# Editing a nanobody against ribosomal silencing factor RsfS

The starting design is a 125-residue nanobody that cannot be placed on its target with any confidence. That target is RsfS from Pseudomonadota, a protein that keeps the ribosomal subunits from joining.

Target sequence: MQAENLVKIVQDVLEERKGQRITTLDVQGKTSFTDYMVLVTGTSDRHLKSLCDYVSEKVKESGFKPLGREGDLGSDWILLDLGDVIVHAMTAQAREFYQLEKLWSVDRPKEIEQATA

Starting nanobody: QVQLQESGGGLVQAGGSLRLSCTTSGFIFPIIAVSWFRQAPGEEREFVGAINRLGNVTYYADSVKGRFTISRDNAKNTFYLQMNSLKTEDTAVYYCAAEVLRLPRRYPPEREDYWGQGTQVTVSS

Here is the predicted structure of the unmutated complex.
């Protein structure tokens, strides 16, 4: 599946499930571990989980298996790894605190993409 | 190797000030937040405050708000805890902790915490 098609699926699901402030970052050339990050704000930990669950279900229906997830109910930040796309579902407070959009644009972090293991 | 090193602890009289430092080295994934915690003898570890990577958003526990300030020195990968108007109840071992966002290519993403070994602060009356 093309990364841009995966982004489209993610964006559509997040919008349909009332995710707020859906922002897509093109990180190709800024990191080696993914092509896109899609940020979304949810209103509660249940909303964050629901957003990620619906994205997971929709990509599975399209024949793609999600690679992993960090976080669950009670979390203010859930990460969903789709390979070429990483989804960051966050509460408004967590999103304001971490400011991930600025991290990738202002201060390029050192990353180990140790595909070697 | 990945290291956090606290420094600047010591003995100070009530009403005084101390500045703690947390120097980070060896991190290869981005540090996205630094927090300070403290633990007095026989007590649970208590949150003191946190600062984001950019240094522009901070949070503090109510017990220290207005007296303590967390800041970052961009040039040295160093984070500071400025403690003013110290009280005897501020006596504790102070720890810094770095929250790291690990995004390994072939593994699930995760947030990890790394901890320093702590520095003693003693406030005498």
């Amino acid at each position: 599946m093309q990364a841009e098609n995966l982004v489209k699926i993610v964006q559509d699901v997040l919008e349909e499930r009332k995710g707020q402030r859906i922002t897509t970052l093109d990180v190709q050339g800024k990191t080696s571990f993914t092509d896109y990050m899609v940020l979304v704000t949810g209103t509660s930990d249940r909303h964050l989980k629901s957003l990620c669950d619906y994205v997971s279900e929709k990509v599975k229906e399209s024949g793609f298996k999600p690679l992993g997830r960090e976080g669950d109910l009670g979390s203010d930040w859930i990460l969903l790894d789709l390979g070429d796309v990483i989804v960051h579902a966050m509460t408004a407070q967590a999103r304001e605190f971490y400011q991930l959009e600025k991290l990738w644009s202002v201060d390029r972090p050192k990353e180990i993409e140790q595909a070697t293991a | 190797q990945v290291q956090l090193q606290e420094s600047g602890g010591g003995l100070v009289q009530a009403g005084g000030s101390l500045r703690l430092s947390c120097t980070t080295s060896g991190f290869i994934f981005p540090i996205i937040a630094v927090s300070w915690f403290r633990q007095a003898p026989g007590e649970e570890r208590e949150f003191v405050g946190a600062i984001n990577r950019l240094g522009n958003v901070t949070y503090y526990a109510d017990s220290v708000k207005g007296r303590f300030t967390i800041s970052r020195d961009n040039a040295k990968n160093t984070f500071y805890l400025q403690m003013n108007s110290l009280k005897t109840e501020d006596t504790a071992v102070y720890y810094c902790a770095a929250e790291v966002l690990r995004l390994p290519r072939r593994y699930p993403p995760e947030r990890e915490d790394y901890w320093g070994q702590g520095t003693q602060v003693t406030v005498s009356s």

All structures and binding effects described here are computed, and none has been tested by experiment. Each mutant is made from the best design so far and compared with it. Residues are numbered sequentially along each chain, not by an antibody scheme.

## I32P

Binder I32, in the CDR1 loop, becomes proline. With the starting pose uncertain, the isoleucine has no identifiable partners. The edit is predicted to be deleterious and is dropped. The mutant's pose is also uncertain, so contacts cannot explain the result, although proline may restrict the loop unfavorably.

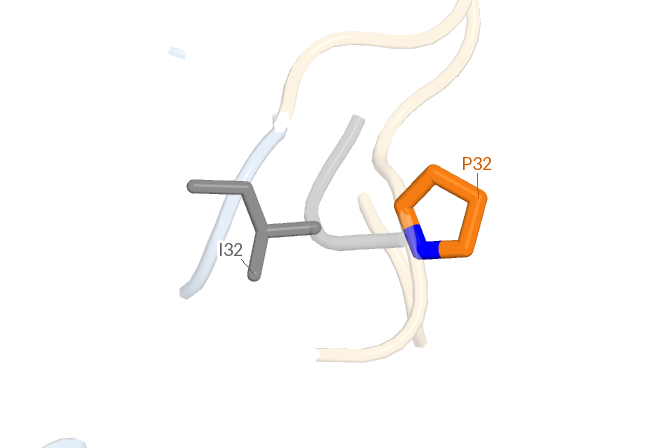
I32P with the old binder laid onto the new pose, the old side chain gray and the new one orange; target residues, blue in these close-ups, are too distant to appear here. Dashes in these pictures mark polar contacts in a single prediction; a bond that most other predictions lack is treated as absent in the text.

## I32A

The same isoleucine, its contacts still unknown, is shortened to alanine. Predicted binding is weaker, so I32 stays. Again no reliable pose emerges. Since both proline and alanine fall short, the position probably benefits from a larger hydrophobic side chain.

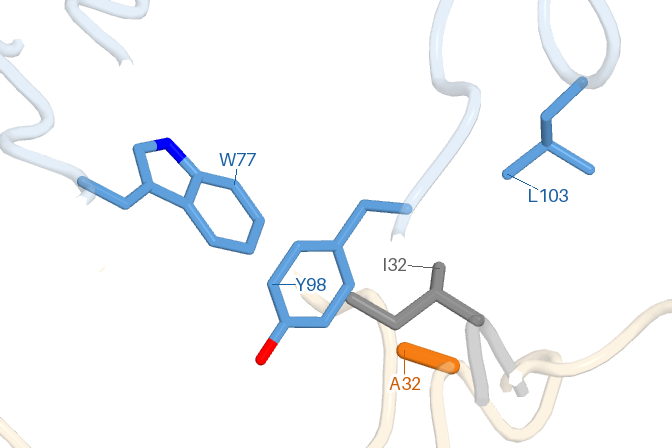
I32A with target W77, Y98 and L103.

## E110S

Serine replaces binder E110 in CDR3, another residue whose contacts cannot be assigned. Predicted affinity increases, and E110S is carried forward. The nanobody now has a defined pose, in which S110 grazes target E70. A glutamate here would bring two negative charges together, so a small, neutral side chain plausibly relieves repulsion.

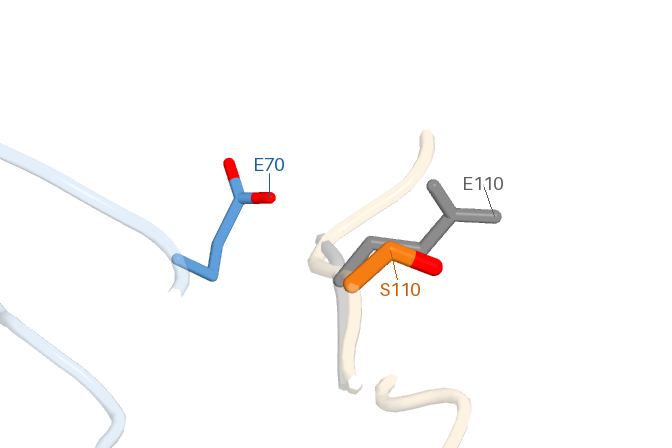
E110S with target E70.

## R53M

Binder R53 in CDR2, which rests against target L103, is changed to methionine. The modelled interaction gets stronger, and R53M joins E110S.

The pose shifts. M53 only brushes target L103, but binder L54 now packs against that leucine. At target F33, binder P30 gains contact while binder R105 loses it. Removing a charge beside a hydrophobic residue may let the loops settle more favorably, with little direct contribution from the methionine.

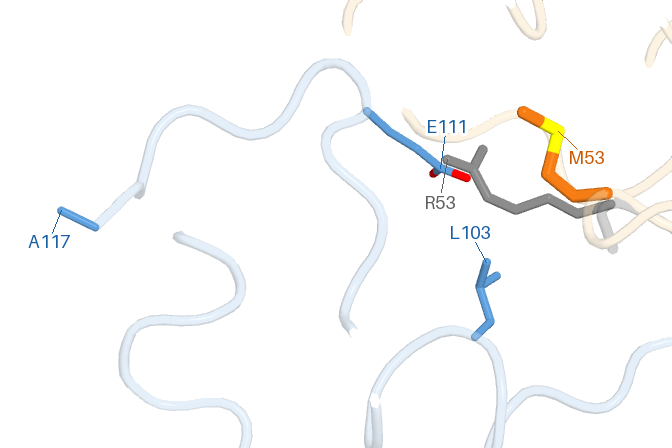
R53M with target L103, E111 and A117.

## I28T

In CDR1, binder I28 lightly touches target F33 and is exchanged for the smaller, more polar threonine. The edit is predicted to be neutral and is not kept. T28 has no persistent target contact, and binder P30 comes away from target F33, suggesting that these CDR1 contacts contribute little.

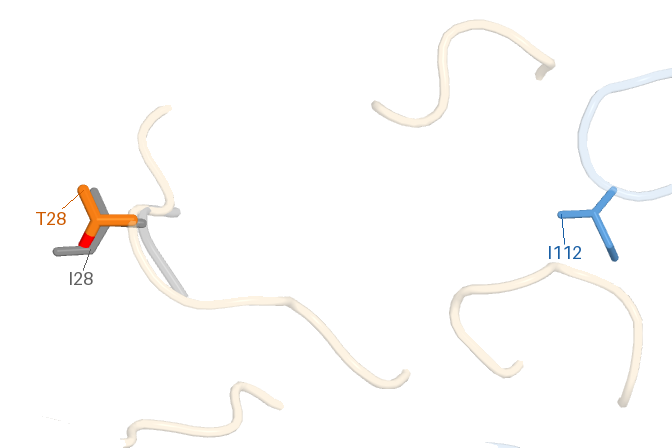
I28T with target I112.

## P104S

Binder P104 in CDR3 makes only glancing contact with target D81. Replacing it with serine is predicted to be beneficial, so the best design so far now carries E110S, R53M and P104S.

S104 merely skims target F33 and D81, but its neighbor R105 gains packing against target F33 and T34 and a salt bridge to target D35. Meanwhile, binder F29 and P30 lose their packing on target F33, as does binder A33 on target Y98. Releasing proline's backbone constraint probably lets R105 reach a position that outweighs those losses.

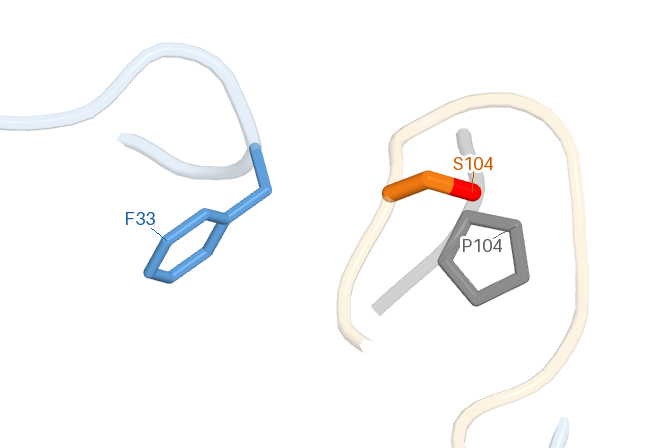
P104S with target F33.

## P109Q

Glutamine replaces binder P109, a CDR3 residue lying against target strand residues G68, R69, E70, L79 and D81. Predicted affinity decreases sharply, and the proline is retained.

Q109 packs against target L79, D81 and I86, hydrogen-bonds to the backbone of target F33, and uses its own backbone to bond to D81. However, the packing along G68 to E70 disappears. Binder R105 and R111 gain hydrogen bonds to the target backbone, but binder L101 and L103 lose some packing, and R111 loses its salt bridge to target D76. The compact proline ring seems to fit the strand surface and organize the loop in a way that added hydrogen bonds cannot replace.

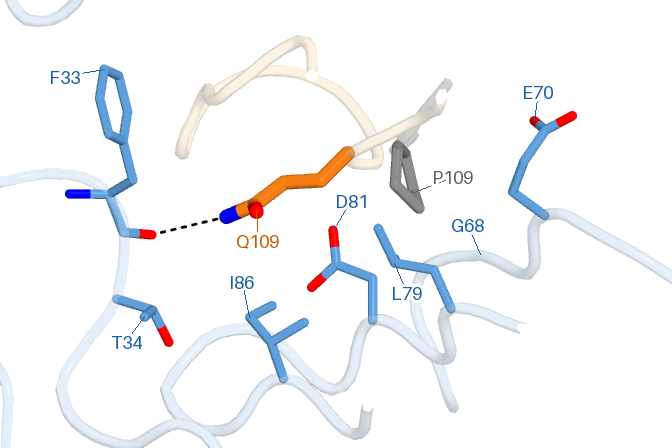
P109Q with target F33, T34, G68, E70, L79, D81 and I86.

## L103F

The binder's own L103, in CDR3, sits against target F33 and I86. With phenylalanine in its place, the modelled interaction gets weaker, and the edit is discarded.

The ring keeps both partners and also reaches target M37, L79 and H88. Binder P30 and A33 gain contacts too, while binder R105 loses its packing on target T34. The extra bulk may disturb the neighboring loop, so a wider reach need not mean a better fit.

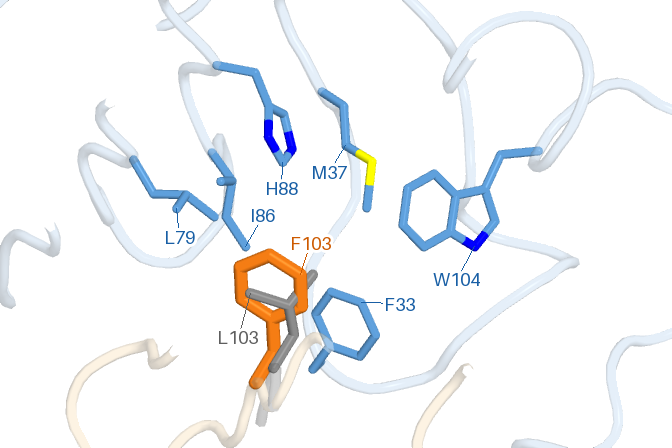
Binder L103F with target F33, M37, L79, I86, H88 and W104.

## I28T with P104S present

Threonine again replaces binder I28, which in this background has no lasting contact with the target. Predicted binding is essentially unchanged, and I28 remains. T28 finds no steady partner either, consistent with a position outside the main interface.

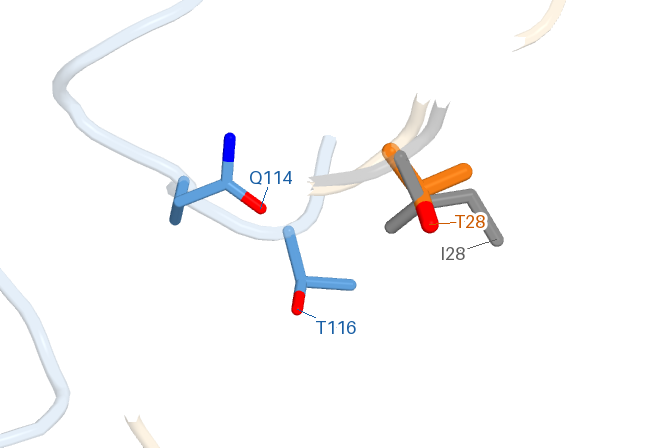
I28T with target Q114 and T116.

## F27N

Binder F27, a CDR1 residue with no consistent target contact, becomes asparagine. Predicted affinity stays about level, so the edit is set aside. N27 likewise fails to engage the target. Elsewhere, binder R111 gains a hydrogen bond to the backbone of target W77, and binder L101 loses its packing on target L79. These changes may be minor or may offset each other.

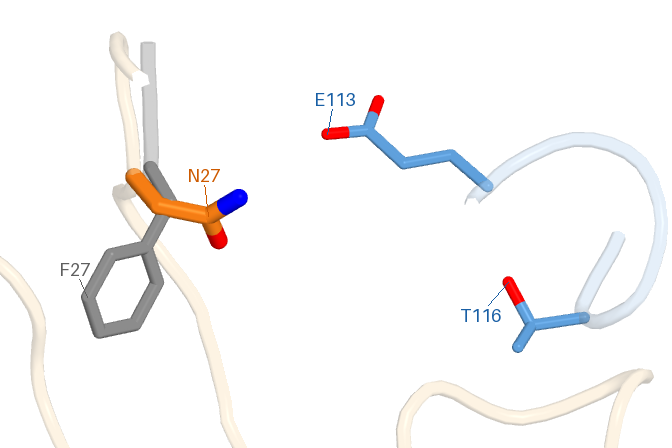
F27N with target E113 and T116.

## G26L

Leucine adds a hydrophobic side chain at binder G26 in CDR1, where glycine has no regular target partner. This mutant is predicted to be neutral and is not carried forward. L26 makes no steady contact, which probably explains the tolerance. Binder R111 bonds to the backbone of target W77, while binder L101 and P109 lose packing on target W104 and L79, respectively, with no evident net effect.

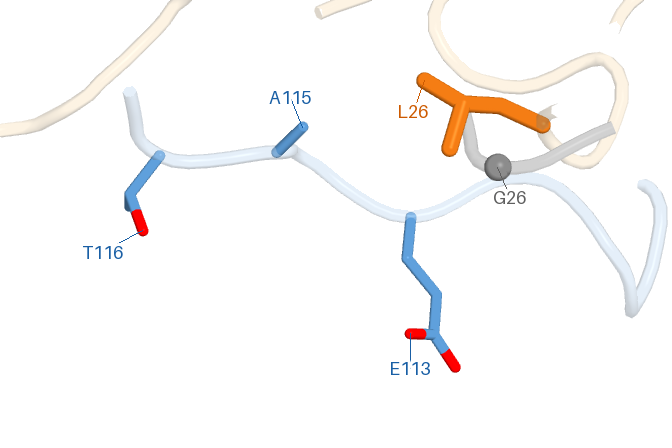
G26L with target E113, A115 and T116.

## L101S

Binder L101 in CDR3, which lies against target W77, L79 and W104, is changed to serine. Predicted binding is weaker, and the leucine stays.

S101 maintains no contact with the target. Binder L103 picks up target L79, while binder R111 gains a bond to the W77 backbone but loses its interactions with target D76, L79 and Y98. Serine is probably too small and polar to cover this hydrophobic patch, and the disturbance appears to spread to R111.

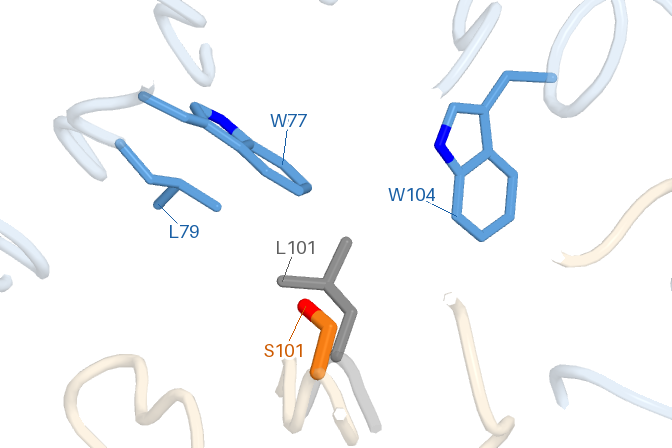
L101S with target W77, L79 and W104.

## G26K

Binder G26, still without a steady partner on the target, is replaced by positively charged lysine. The modelled interaction is about as strong as before, and glycine is retained. K26 forms no lasting contact, although binder L101 loses its packing on target L79. Tolerance of both leucine and lysine suggests that position 26 matters little to recognition.

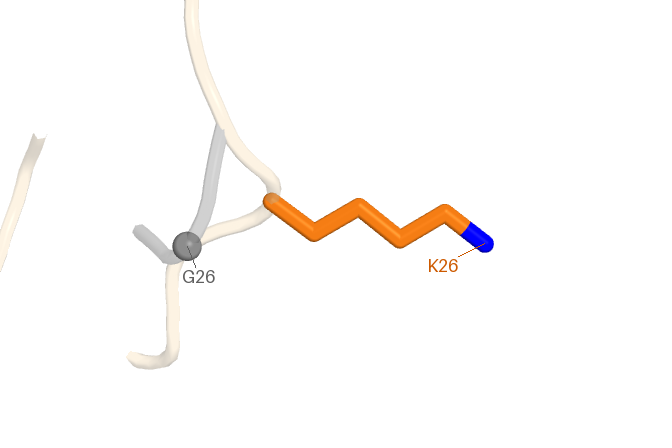
G26K with the old binder laid onto the new pose and no target residue near enough to draw.

## R105I

Isoleucine replaces binder R105 in CDR3. The arginine packs against target F33 and T34, hydrogen-bonds to the backbone of target S32, and forms salt bridges with target D35 and D84. The edit is predicted to be deleterious and is not kept.

I105 preserves only the packing on F33. These acidic target loops likely favor arginine because it combines a long nonpolar stem with a charged, hydrogen-bonding tip, whereas isoleucine offers only nonpolar surface.

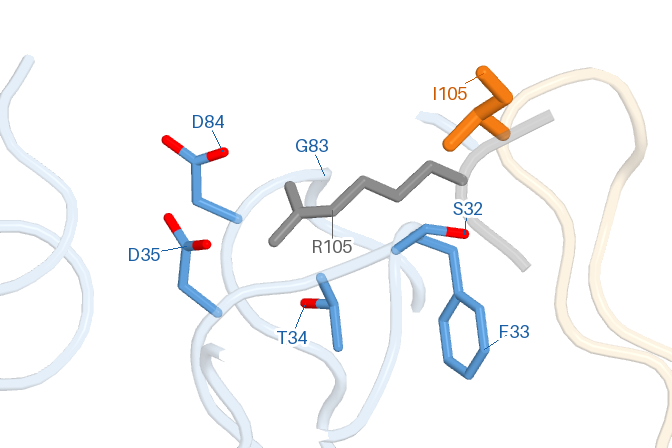
R105I with target S32, F33, T34, D35, G83 and D84.

## L103W

Binder L103, in contact with target F33 and I86, now becomes tryptophan. The modelled interaction gets much weaker, so leucine remains.

W103 keeps those partners and adds target M37. However, binder L101 loses its packing on target W77 and L79, and binder R111 no longer rests on target E70. Taken with L103F, this suggests a size limit: the larger the aromatic side chain, the more it disrupts the seating of CDR3.

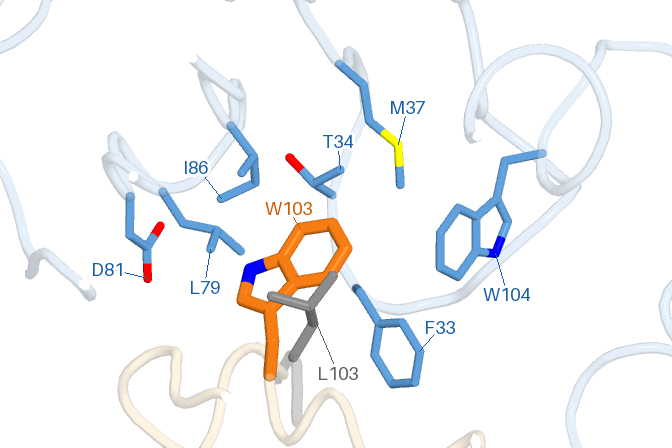
Binder L103W with target F33, T34, M37, L79, D81, I86 and W104.

## L101K

Lysine takes the place of binder L101, whose partners are target W77, L79 and W104. Predicted affinity decreases greatly, and the edit is rejected.

K101 forms a salt bridge with target E70 and still lies against W77, but no longer against L79 or W104. Binder L103 gains contact with target L79, while binder R111 loses its salt bridge to target D76 and its packing on W77 and L79. As with serine, a polar replacement appears to give up hydrophobic coverage and unsettle R111. Placing a charge in this patch may add a further cost.

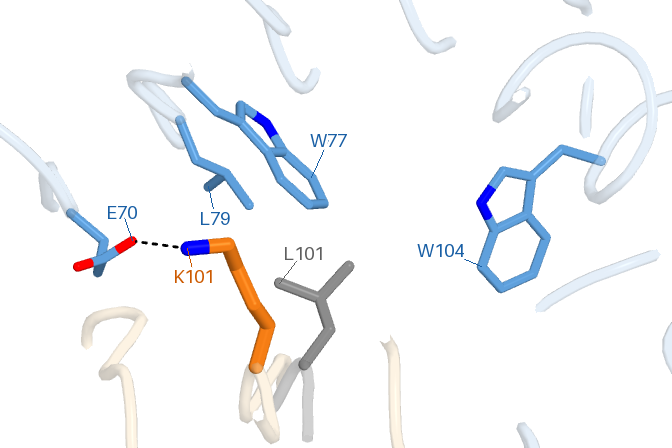
L101K with target E70, W77, L79 and W104.

## The design carrying R53M, P104S and E110S

The best design overall combines R53M, P104S and E110S. Its predicted binding is far stronger than that of the starting design, and its interface is modelled with confidence.

Final nanobody: QVQLQESGGGLVQAGGSLRLSCTTSGFIFPIIAVSWFRQAPGEEREFVGAINMLGNVTYYADSVKGRFTISRDNAKNTFYLQMNSLKTEDTAVYYCAAEVLRLSRRYPPSREDYWGQGTQVTVSS

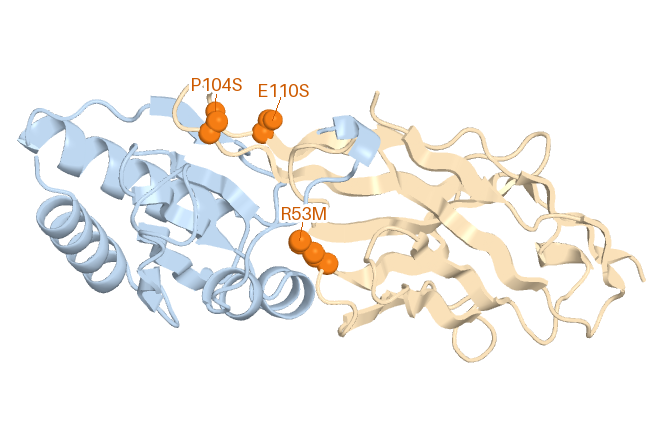
The whole final complex, with the target pale blue, the binder pale orange and the side chains changed by R53M, P104S and E110S as orange spheres.

## What RsfS wants from a binder

The predictions favor an interface built around the binder's CDR3. Leucine at 101 covers target W77, L79 and W104, while leucine at 103 fits against target F33 and I86. Arginine at 105 pairs with target D35 and D84, and proline at 109 lies on the target's strands. In CDR1, isoleucine at 32 meets target W77 and Y98 and is preferred to alanine or proline.

Other contacts appear in the model but are not probed by edits. Binder R111 forms a salt bridge with target D76 and, like binder E99, hydrogen-bonds to target Y98. Binder A33, A50, N52 and V57 gather around target F97, and binder L54 rests on target K102 and L103.

The favored residues at binder positions 53, 104 and 110 seem to help indirectly: methionine removes a charge beside target L103, serine frees the loop next to binder R105, and another serine avoids an acid near target E70. Binder positions 26 to 28 are indifferent to the edits tried. The predictions argue against polar or charged residues at 101, aromatic bulk at 103, and loss of the arginine at 105 or the proline at 109, even when a replacement makes new contacts.